The target was Immunity protein 35, a bacterial protein, with this sequence: MTPQTFRKKPVEIQARQLTAENVAEVAEWCGGLNVADLEWDYSQGAYYVPDGGGYVFAPFKTPGLVIRTLEGDHFAELTSFVICGVKGEFYSCKADIFAATYERI

The starting binder was an antibody Fv: VH: EVKLVESGGGLVKPGGSLKLSCTASGIIFSKHAMSWVRQIPEKRLEWVASIESDGSTDYPDSVKGRFTISRDNVRNILYLQMSSLRSEDTALYYCAREPGFEYWGQGTLVTVSS VL: DIVMTQAAFSNPVTLGTSASISCRSTKSLYNKNYGDLLYWYLQKPGQSPQLLIYQAKKRFSGVPDRFSSSGSGTDFTLRISRVEAEDVGVYYCAQDLELPYTFGGGTKLEIK

Predicted structure:
């Protein structure tokens, strides 16, 4: 059975670019974790998430946020875009990839 | 129980090359930033390389261009490729986890001598 | 580069009494999110360094409460109450506020 050819349907999404000034607001919008609000656990090598949230692995001292998904935790650094997909799922991509793949409408 | 074990040290002449290895267990290696730190014979400690989980690297000027840190996240091995070795590079080389260097191996000795 | 300065030797101490070890940096180690990014290590004879204190004041897991640290900015002090024979070794301070990460020269704790 040979591979079949498909064309992806065009979709519209919502996105916000992370900046030093808006990380907290974007984290609230996407339900993500602003790493600046978390304590680092040196024994685990990770940020501690209180109230039974466990640990998130993200770079120490690097500003940004963690998006927790069913596939795992994803770190979004400053200048990245946080995207709300068509199913309401959140993910991120780097600014150059965003510019290459999305346009403002 | 975190365990870091260095190997690959030895005697080498100035200008020579050597590749160090560090095997890691008891941590989720692929998720952590790792370092090489050396202990110079006068008991001084010097950071010599870092690699992030995403593969980004940093070096001090003393080794930049001569040392290359790398990682194999499948086999849980940290490497340090050293080239253009100098007598000043004679030291005990440790691998450690960043930040805080809270876990260290036992070290592997590199001696650079003519 | 941030230079970390320690005296090479502490005053010899009698078992069961207190010792203090000083560390100075050439630049403030303060980070707005994590406080002072200063670390203390002990290297016992023949062993690898072990972490005692992180973020200037917090004890690492398993470190006895007789180890404590004070100071801020550029001046830091490690205190060891009720010194035991197993505390003998060289104590290092270090910073990871900025690259290159740097260590003090080490302070040897001696028992008289």
């Amino acid at each position: 059975m040979t591979p079949q050819t498909f064309r992806k349907k065009p979709v519209e999404i919502q996105a916000r670019q992370l900046t030093a000034e808006n990380v907290a607001e974007v984290a609230e919008w996407c339900g993500g974790l602003n790493v600046a609000d978390l304590e680092w656990d040196y024994s685990q090598g990770a940020y501690y998430v209180p109230d039974g949230g466990g640990y998130v692995f993200a770079p120490f001292k690097t500003p940004g946020l963690v998006i927790r998904t069913l596939e795992g935790d994803h770190f979004a650094e400053l200048t990245s875009f946080v995207i709300c997909g068509v199913k309401g799922e959140f993910y991120s991509c780097k600014a150059d990839i965003f510019a290459a793949t999305y346009e403002r409408i | 129980e975190v365990k870091l074990v260095e190997s690959g040290g030895g005697l080498v002449k100035p200008g020579g090359s050597l590749k160090l290895s560090c095997t890691a267990s008891g941590i989720i290696f692929s998720k952590h930033a790792m370092s090489w730190v050396r202990q110079i014979p006068e008991k001084r400690l010097e950071w010599v390389a870092s690699i992030e989980s995403d593969g980004s690297t940093d070096y001090p000027d003393s080794v930049k261009g001569r040392f290359t840190i790398s990682r194999d996240n499948v086999r849980n091995i940290l490497y340090l490729q050293m080239s253009s070795l100098r007598s000043e590079d004679t030291a005990l080389y440790y691998c450690a986890r960043e930040p805080g260097f809270e876990y260290w191996g036992q070290g592997t000795l590199v001696t650079v001598s003519s | 580069d941030i230079v970390m300065t320690q005296a090479a030797f502490s005053n010899p101490v009698t078992l069961g009494t207190s010792a203090s070890i000083s560390c100075r940096s050439t630049k403030s180690l303060y980070n707005k999110n994590y406080g002072d990014l200063l670390y203390w290590y002990l290297q016992k004879p023949g062993q690898s360094p072990q972490l005692l204190i992180y973020q200037a004041k917090k004890r690492f897991s398993g470190v006895p409460d007789r180890f404590s640290s004070s100071g801020s900015g550029t001046d830091f002090t490690l205190r060891i109450s009720r010194v035991e024979a197993e505390d003998v070794g060289v104590y290092y301070c270090a910073q990871d506020l900025e690259l290159p990460y740097t260590f003090g020269g080490g302070t040897k704790l001696e028992i008289k």

All structures and changes in binding described here were computed, and none was confirmed by experiment.

## Variant 1: L:Tyr34

Binding with L:Tyr34→Arg was predicted to worsen. (H: and L: mark the binder's heavy and light chains, each numbered sequentially; unprefixed residues are the target's.) The tyrosine had hydrogen-bonded to Tyr47 and rested against Tyr47, Phe60 and Lys61. Arginine kept most of this and bonded to the Val35 backbone, but both it and L:Leu37 lost touch with Lys61. A positive charge may sit poorly beside that lysine. The starting design remained the incumbent, the best so far.

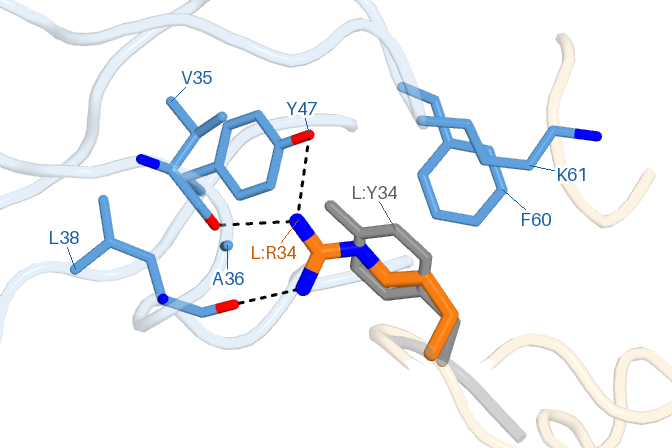
L:Tyr34→Arg near Val35, Tyr47, Phe60 and Lys61, with the old side chain gray, the new one orange and target residues blue. Here and below, any dashes link polar atoms that lie close in one sampled model; only those that persist from model to model count as bonds in the text.

## Variant 2: H:Pro99, H:Gly100 and L:Tyr54

Introducing H:Pro99→Val + H:Gly100→Ile + L:Tyr54→Trp sharply lowered predicted binding. The proline had nestled against Trp40, Tyr42 and Phe60, while L:Tyr54 leaned on Tyr42 and the glycine grazed it. The variant could not be placed reliably on the target, so crowding around Tyr42 is only a guess at the cause.

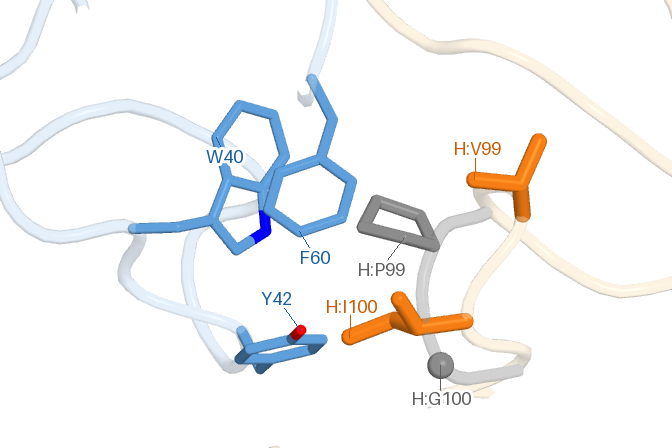
H:Pro99→Val + H:Gly100→Ile laid onto the earlier design's pose, beside Trp40, Tyr42 and Phe60.

## Variant 3: H:Pro99

Compared with the incumbent, the binder carrying H:Pro99→His showed a predicted gain in affinity, and the mutation was kept. Histidine only brushed Phe60 and Lys61, giving up the proline's packing, so its own contacts do not explain the gain. The benefit may have been indirect: H:Glu98 settled against Trp40 and L:Tyr34 bonded to the Val35 backbone, although H:Asp54 also came near the like-charged Glu77.

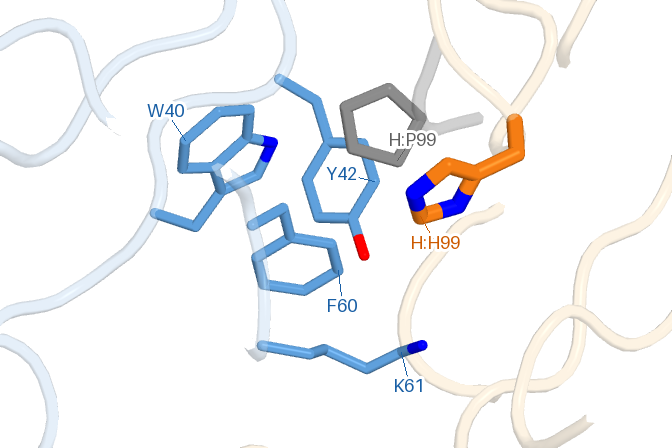
H:Pro99→His with Trp40, Tyr42, Phe60 and Lys61.

## Variant 4: H:His32, H:Glu102 and L:Tyr34

Given H:His32→Gln + H:Glu102→Thr + L:Tyr34→His, binding was expected to improve, and all three were carried forward. The glutamine traded packing against Gly45 and Phe57 for a hydrogen bond to the Gln44 backbone, keeping the one to Gly45. Threonine lay against Tyr42 as glutamate had. L:His34 held on to Tyr47 and Phe60, released Val35 and Lys61, and bonded to the Phe60 backbone.

Elsewhere, L:Leu97 regained a backbone bond to Lys61, and H:Asp54 no longer sat near Glu77. Better polar pairing may have helped, but no single mutation can take the credit.

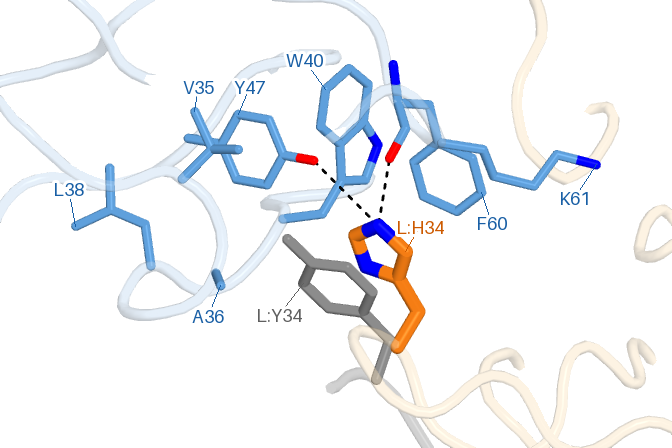
L:Tyr34→His among Val35, Trp40, Tyr47, Phe60 and Lys61.

## Variant 5: H:His99, H:Gly100 and L:Tyr39

The affinity prediction for H:His99→Gly + H:Gly100→Asn + L:Tyr39→Phe was a decline from the incumbent. Glycine gave up the histidine's contact with Phe60, and phenylalanine, lacking a hydroxyl, could touch Tyr42 but no longer hydrogen-bond to it. These losses apparently outweighed the asparagine's new packing against Tyr42 and a salt bridge from L:Asp96 to Lys61.

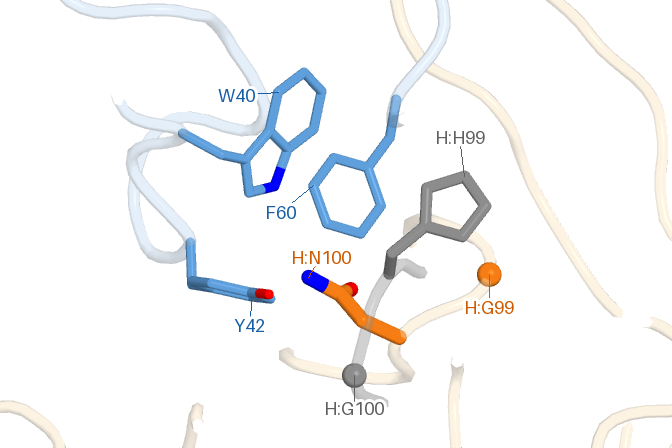
H:His99→Gly + H:Gly100→Asn beside Trp40, Tyr42 and Phe60.

## Variant 6: L:Tyr54

Modelled binding with L:Tyr54→Trp alone worsened. Either ring at this framework position lay against Tyr42, but with tryptophan the neighboring L:Gln55 lost its own contact there. The larger ring seems to have displaced a neighbor while adding nothing.

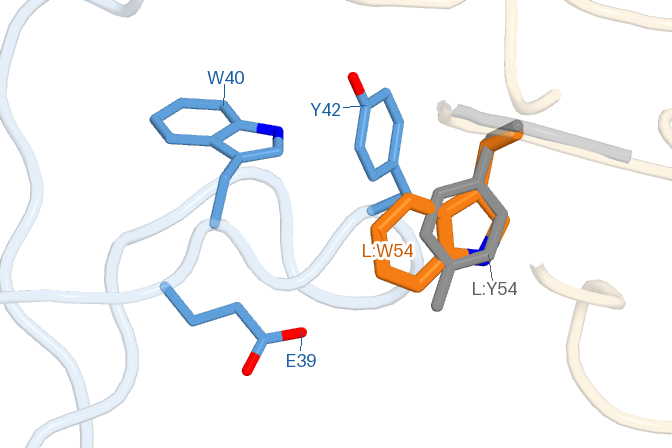
L:Tyr54→Trp near Glu39, Trp40 and Tyr42.

## Variant 7: L:Asn33

Introducing L:Asn33→Leu raised predicted binding, making this variant the incumbent. Asparagine had scarcely reached Ala36, whereas leucine fitted against Ala36, Lys61, Thr62 and Pro63. Their methyl groups, lysine stalk and proline ring offer a nonpolar surface, which probably suited leucine better than an amide. H:His99 also gained packing with Trp40, and H:Tyr103 with Ser43, while H:Thr102 eased off Tyr42.

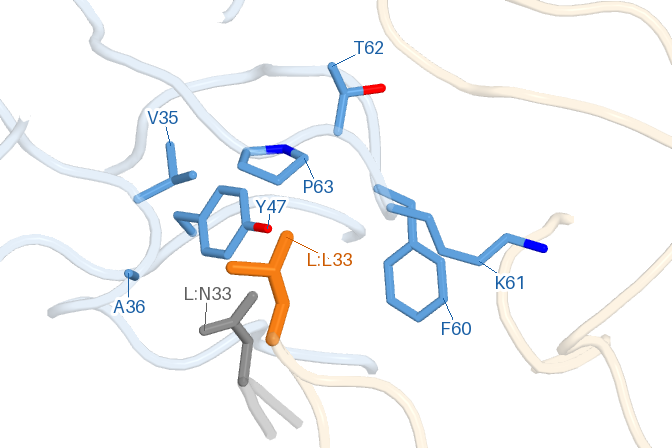
L:Asn33→Leu with Ala36, Lys61, Thr62 and Pro63.

## Variant 8: H:Gln32

Relative to the incumbent, the binder carrying H:Gln32→Ala showed essentially no change in computed affinity. Alanine made no lasting contact, and the glutamine's hydrogen bonds to the Gln44 and Gly45 backbone disappeared. Those bonds may have been worth little, as often happens when water can replace them. Glutamine was retained.

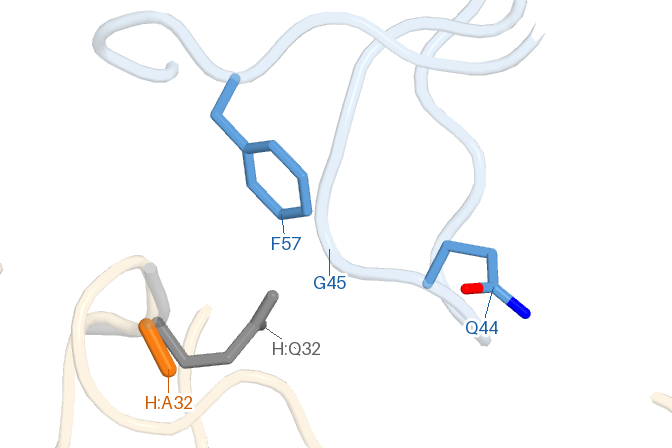
H:Gln32→Ala near Gln44, Gly45 and Phe57.

## Variant 9: L:Tyr39, L:Phe60 and L:Leu97

Given L:Tyr39→Met + L:Phe60→Trp + L:Leu97→Trp, weaker binding was expected. Methionine lost both the hydrogen bond and the packing with Tyr42. L:Trp60 covered Tyr42 and Ser43 as its predecessor had, and L:Trp97 added packing against Lys61 while keeping the backbone bond. Removing L:Tyr39 is a plausible cause, though it was not isolated and several heavy-chain contacts also slipped.

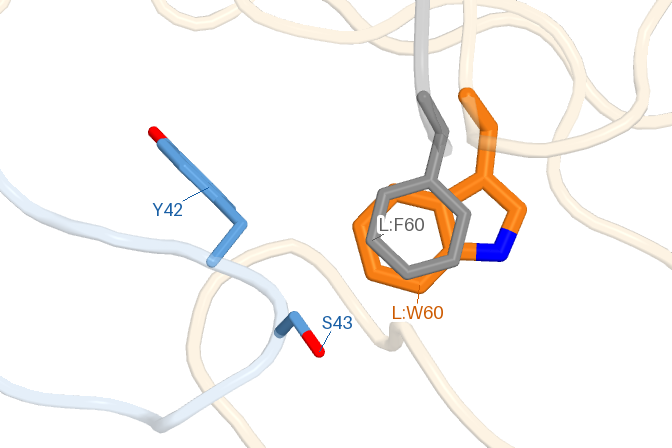
L:Phe60→Trp beside Tyr42 and Ser43.

## Variant 10: H:Ile28, L:Leu33 and L:Leu97

For H:Ile28→Val + L:Leu33→Gly + L:Leu97→His, the affinity prediction fell below the incumbent's. Valine still met Phe57, and histidine preserved the backbone bond to Lys61. Glycine, however, left the patch of Ala36, Lys61, Thr62 and Pro63 without its leucine, and neighboring L:His34 stopped packing against Tyr47. That vacancy looks the likeliest explanation.

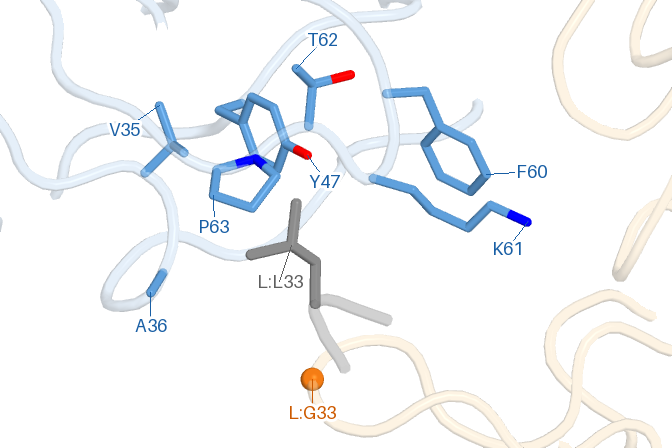
L:Leu33→Gly with Ala36, Tyr47, Lys61, Thr62 and Pro63.

## Variant 11: H:Thr102

Binding with H:Thr102→Val was predicted to hold. Replacing a hydroxyl with a methyl turned a glancing touch on Tyr42 into real packing, but the extra contact apparently counted for little. The incumbent kept its threonine.

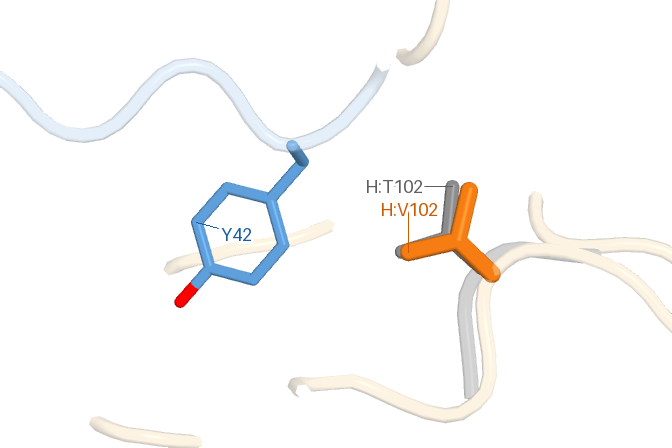
H:Thr102→Val next to Tyr42.

## Variant 12: H:Gln32, L:Tyr39 and L:Asp96

Introducing H:Gln32→Phe + L:Tyr39→Phe + L:Asp96→Tyr greatly lowered modelled binding. H:Phe32 lay against Gln44 and Gly45, and L:Phe39 against Tyr42, without the former hydrogen bonds. L:Tyr96 kept its backbone bond to Lys61 and reached Phe60. Elsewhere, H:Tyr103 and L:His34 lost their bonds to the target's backbone, and H:Ile28 left Phe57. Added aromatic contact seemingly could not repay such widespread disruption.

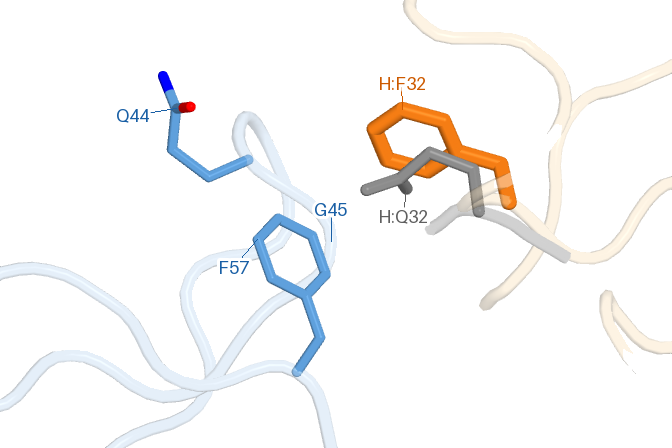
H:Gln32→Phe near Gln44, Gly45 and Phe57.

## Variant 13: phenylalanine at L:55

Compared with the incumbent, the binder carrying L:Gln55→Phe showed a large loss of predicted affinity. Glutamine had touched only Tyr42, while phenylalanine also reached Trp40 and Phe60. Yet Ser43 lost a hydrogen bond from H:Tyr103 and packing from L:Phe60, and H:Gln32 let go of Gly45. The ring may have wedged among the target's aromatics and nudged the Tyr42 loop out of place.

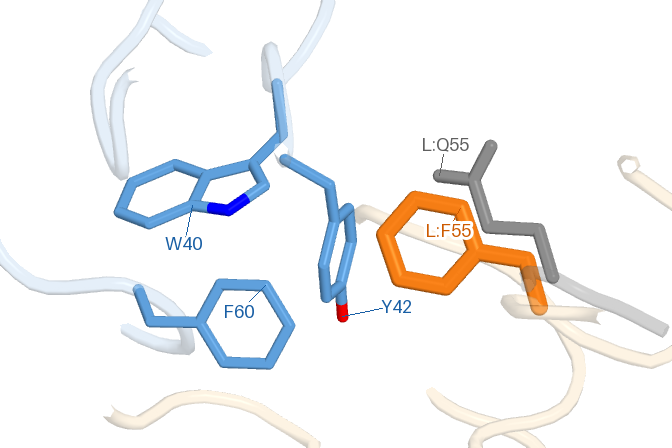
L:Gln55→Phe with Trp40, Tyr42 and Phe60.

## Variant 14: tyrosine at L:55

Given L:Gln55→Tyr, binding was expected to diminish, though less severely than with phenylalanine. Tyrosine kept the glutamine's contact with Tyr42, but H:His99 parted from Trp40 and H:Gln32 from Gly45. Together, the two variants suggest that this site accommodates a slim, flexible side chain better than a ring.

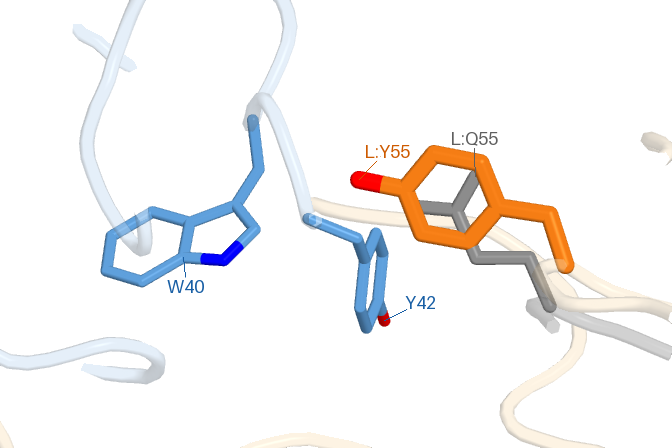
L:Gln55→Tyr beside Trp40 and Tyr42.

## Variant 15: H:Arg97, L:Tyr54 and L:Lys58

The affinity prediction for H:Arg97→His + L:Tyr54→Phe + L:Lys58→Pro was a steep decline from the incumbent. Arginine had hydrogen-bonded to the backbone of Tyr42 and Ser43, which the shorter histidine hardly reached. Proline erased the lysine's salt bridge to Glu39, while phenylalanine preserved packing with Tyr42. H:Tyr103 also lost its bond to the Ser43 backbone. The missing polar anchors probably did the damage, in unknown proportions.

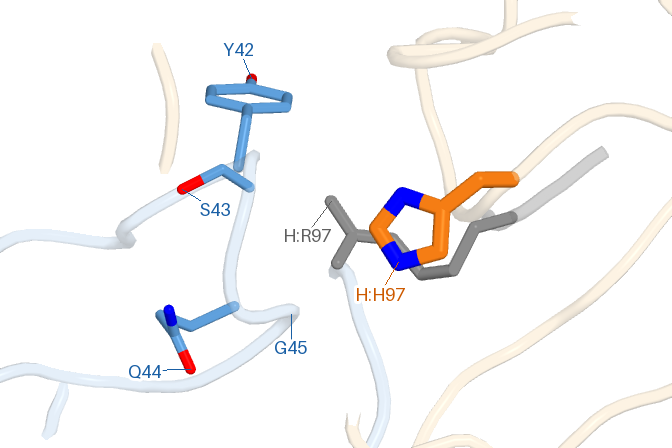
H:Arg97→His near Tyr42, Ser43, Gln44 and Gly45.

## What the target wants

The best design was variant 7, carrying H:His32→Gln + H:Pro99→His + H:Glu102→Thr + L:Asn33→Leu + L:Tyr34→His. It was predicted to bind far better than the start, with a confidently modelled interface.

Its sequence was: VH: EVKLVESGGGLVKPGGSLKLSCTASGIIFSKQAMSWVRQIPEKRLEWVASIESDGSTDYPDSVKGRFTISRDNVRNILYLQMSSLRSEDTALYYCAREHGFTYWGQGTLVTVSS VL: DIVMTQAAFSNPVTLGTSASISCRSTKSLYNKLHGDLLYWYLQKPGQSPQLLIYQAKKRFSGVPDRFSSSGSGTDFTLRISRVEAEDVGVYYCAQDLELPYTFGGGTKLEIK

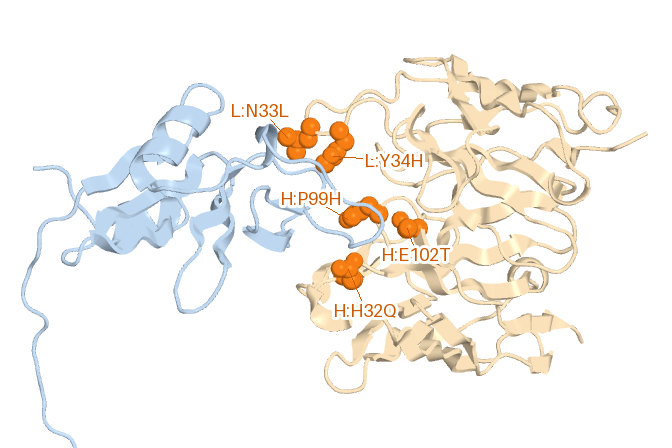
The final complex, with the target pale blue, the binder pale orange and side chains that differ from the start as orange spheres.

The predictions favored a binder that surrounds Tyr42 without crowding it: aromatics at L:39, L:54 and L:60, with a hydroxyl at L:39, and a slender glutamine at L:55. Around that core, H:Arg97 and H:Tyr103 bonded to the target loop's backbone and L:Lys58 paired with Glu39. Every variant that replaced L:Tyr39, H:Arg97 or L:Lys58 fared worse, although always alongside other mutations.

On the neighboring surface, the predictions favored a nonpolar leucine at L:33 against Ala36 and Lys61 through Pro63, and histidine over proline at H:99, by Trp40 and Phe60. At L:34, a ring able to hydrogen-bond to Tyr47 appeared preferable to arginine. H:32 and H:102 were more forgiving, accepting alanine and valine respectively.

The changes to avoid were tryptophan at L:54, aromatic rings at L:55, and combinations that stripped away the polar anchors or the leucine at L:33. Extra bulk around Tyr42 tended to lower predicted binding when it cost neighboring residues their contacts.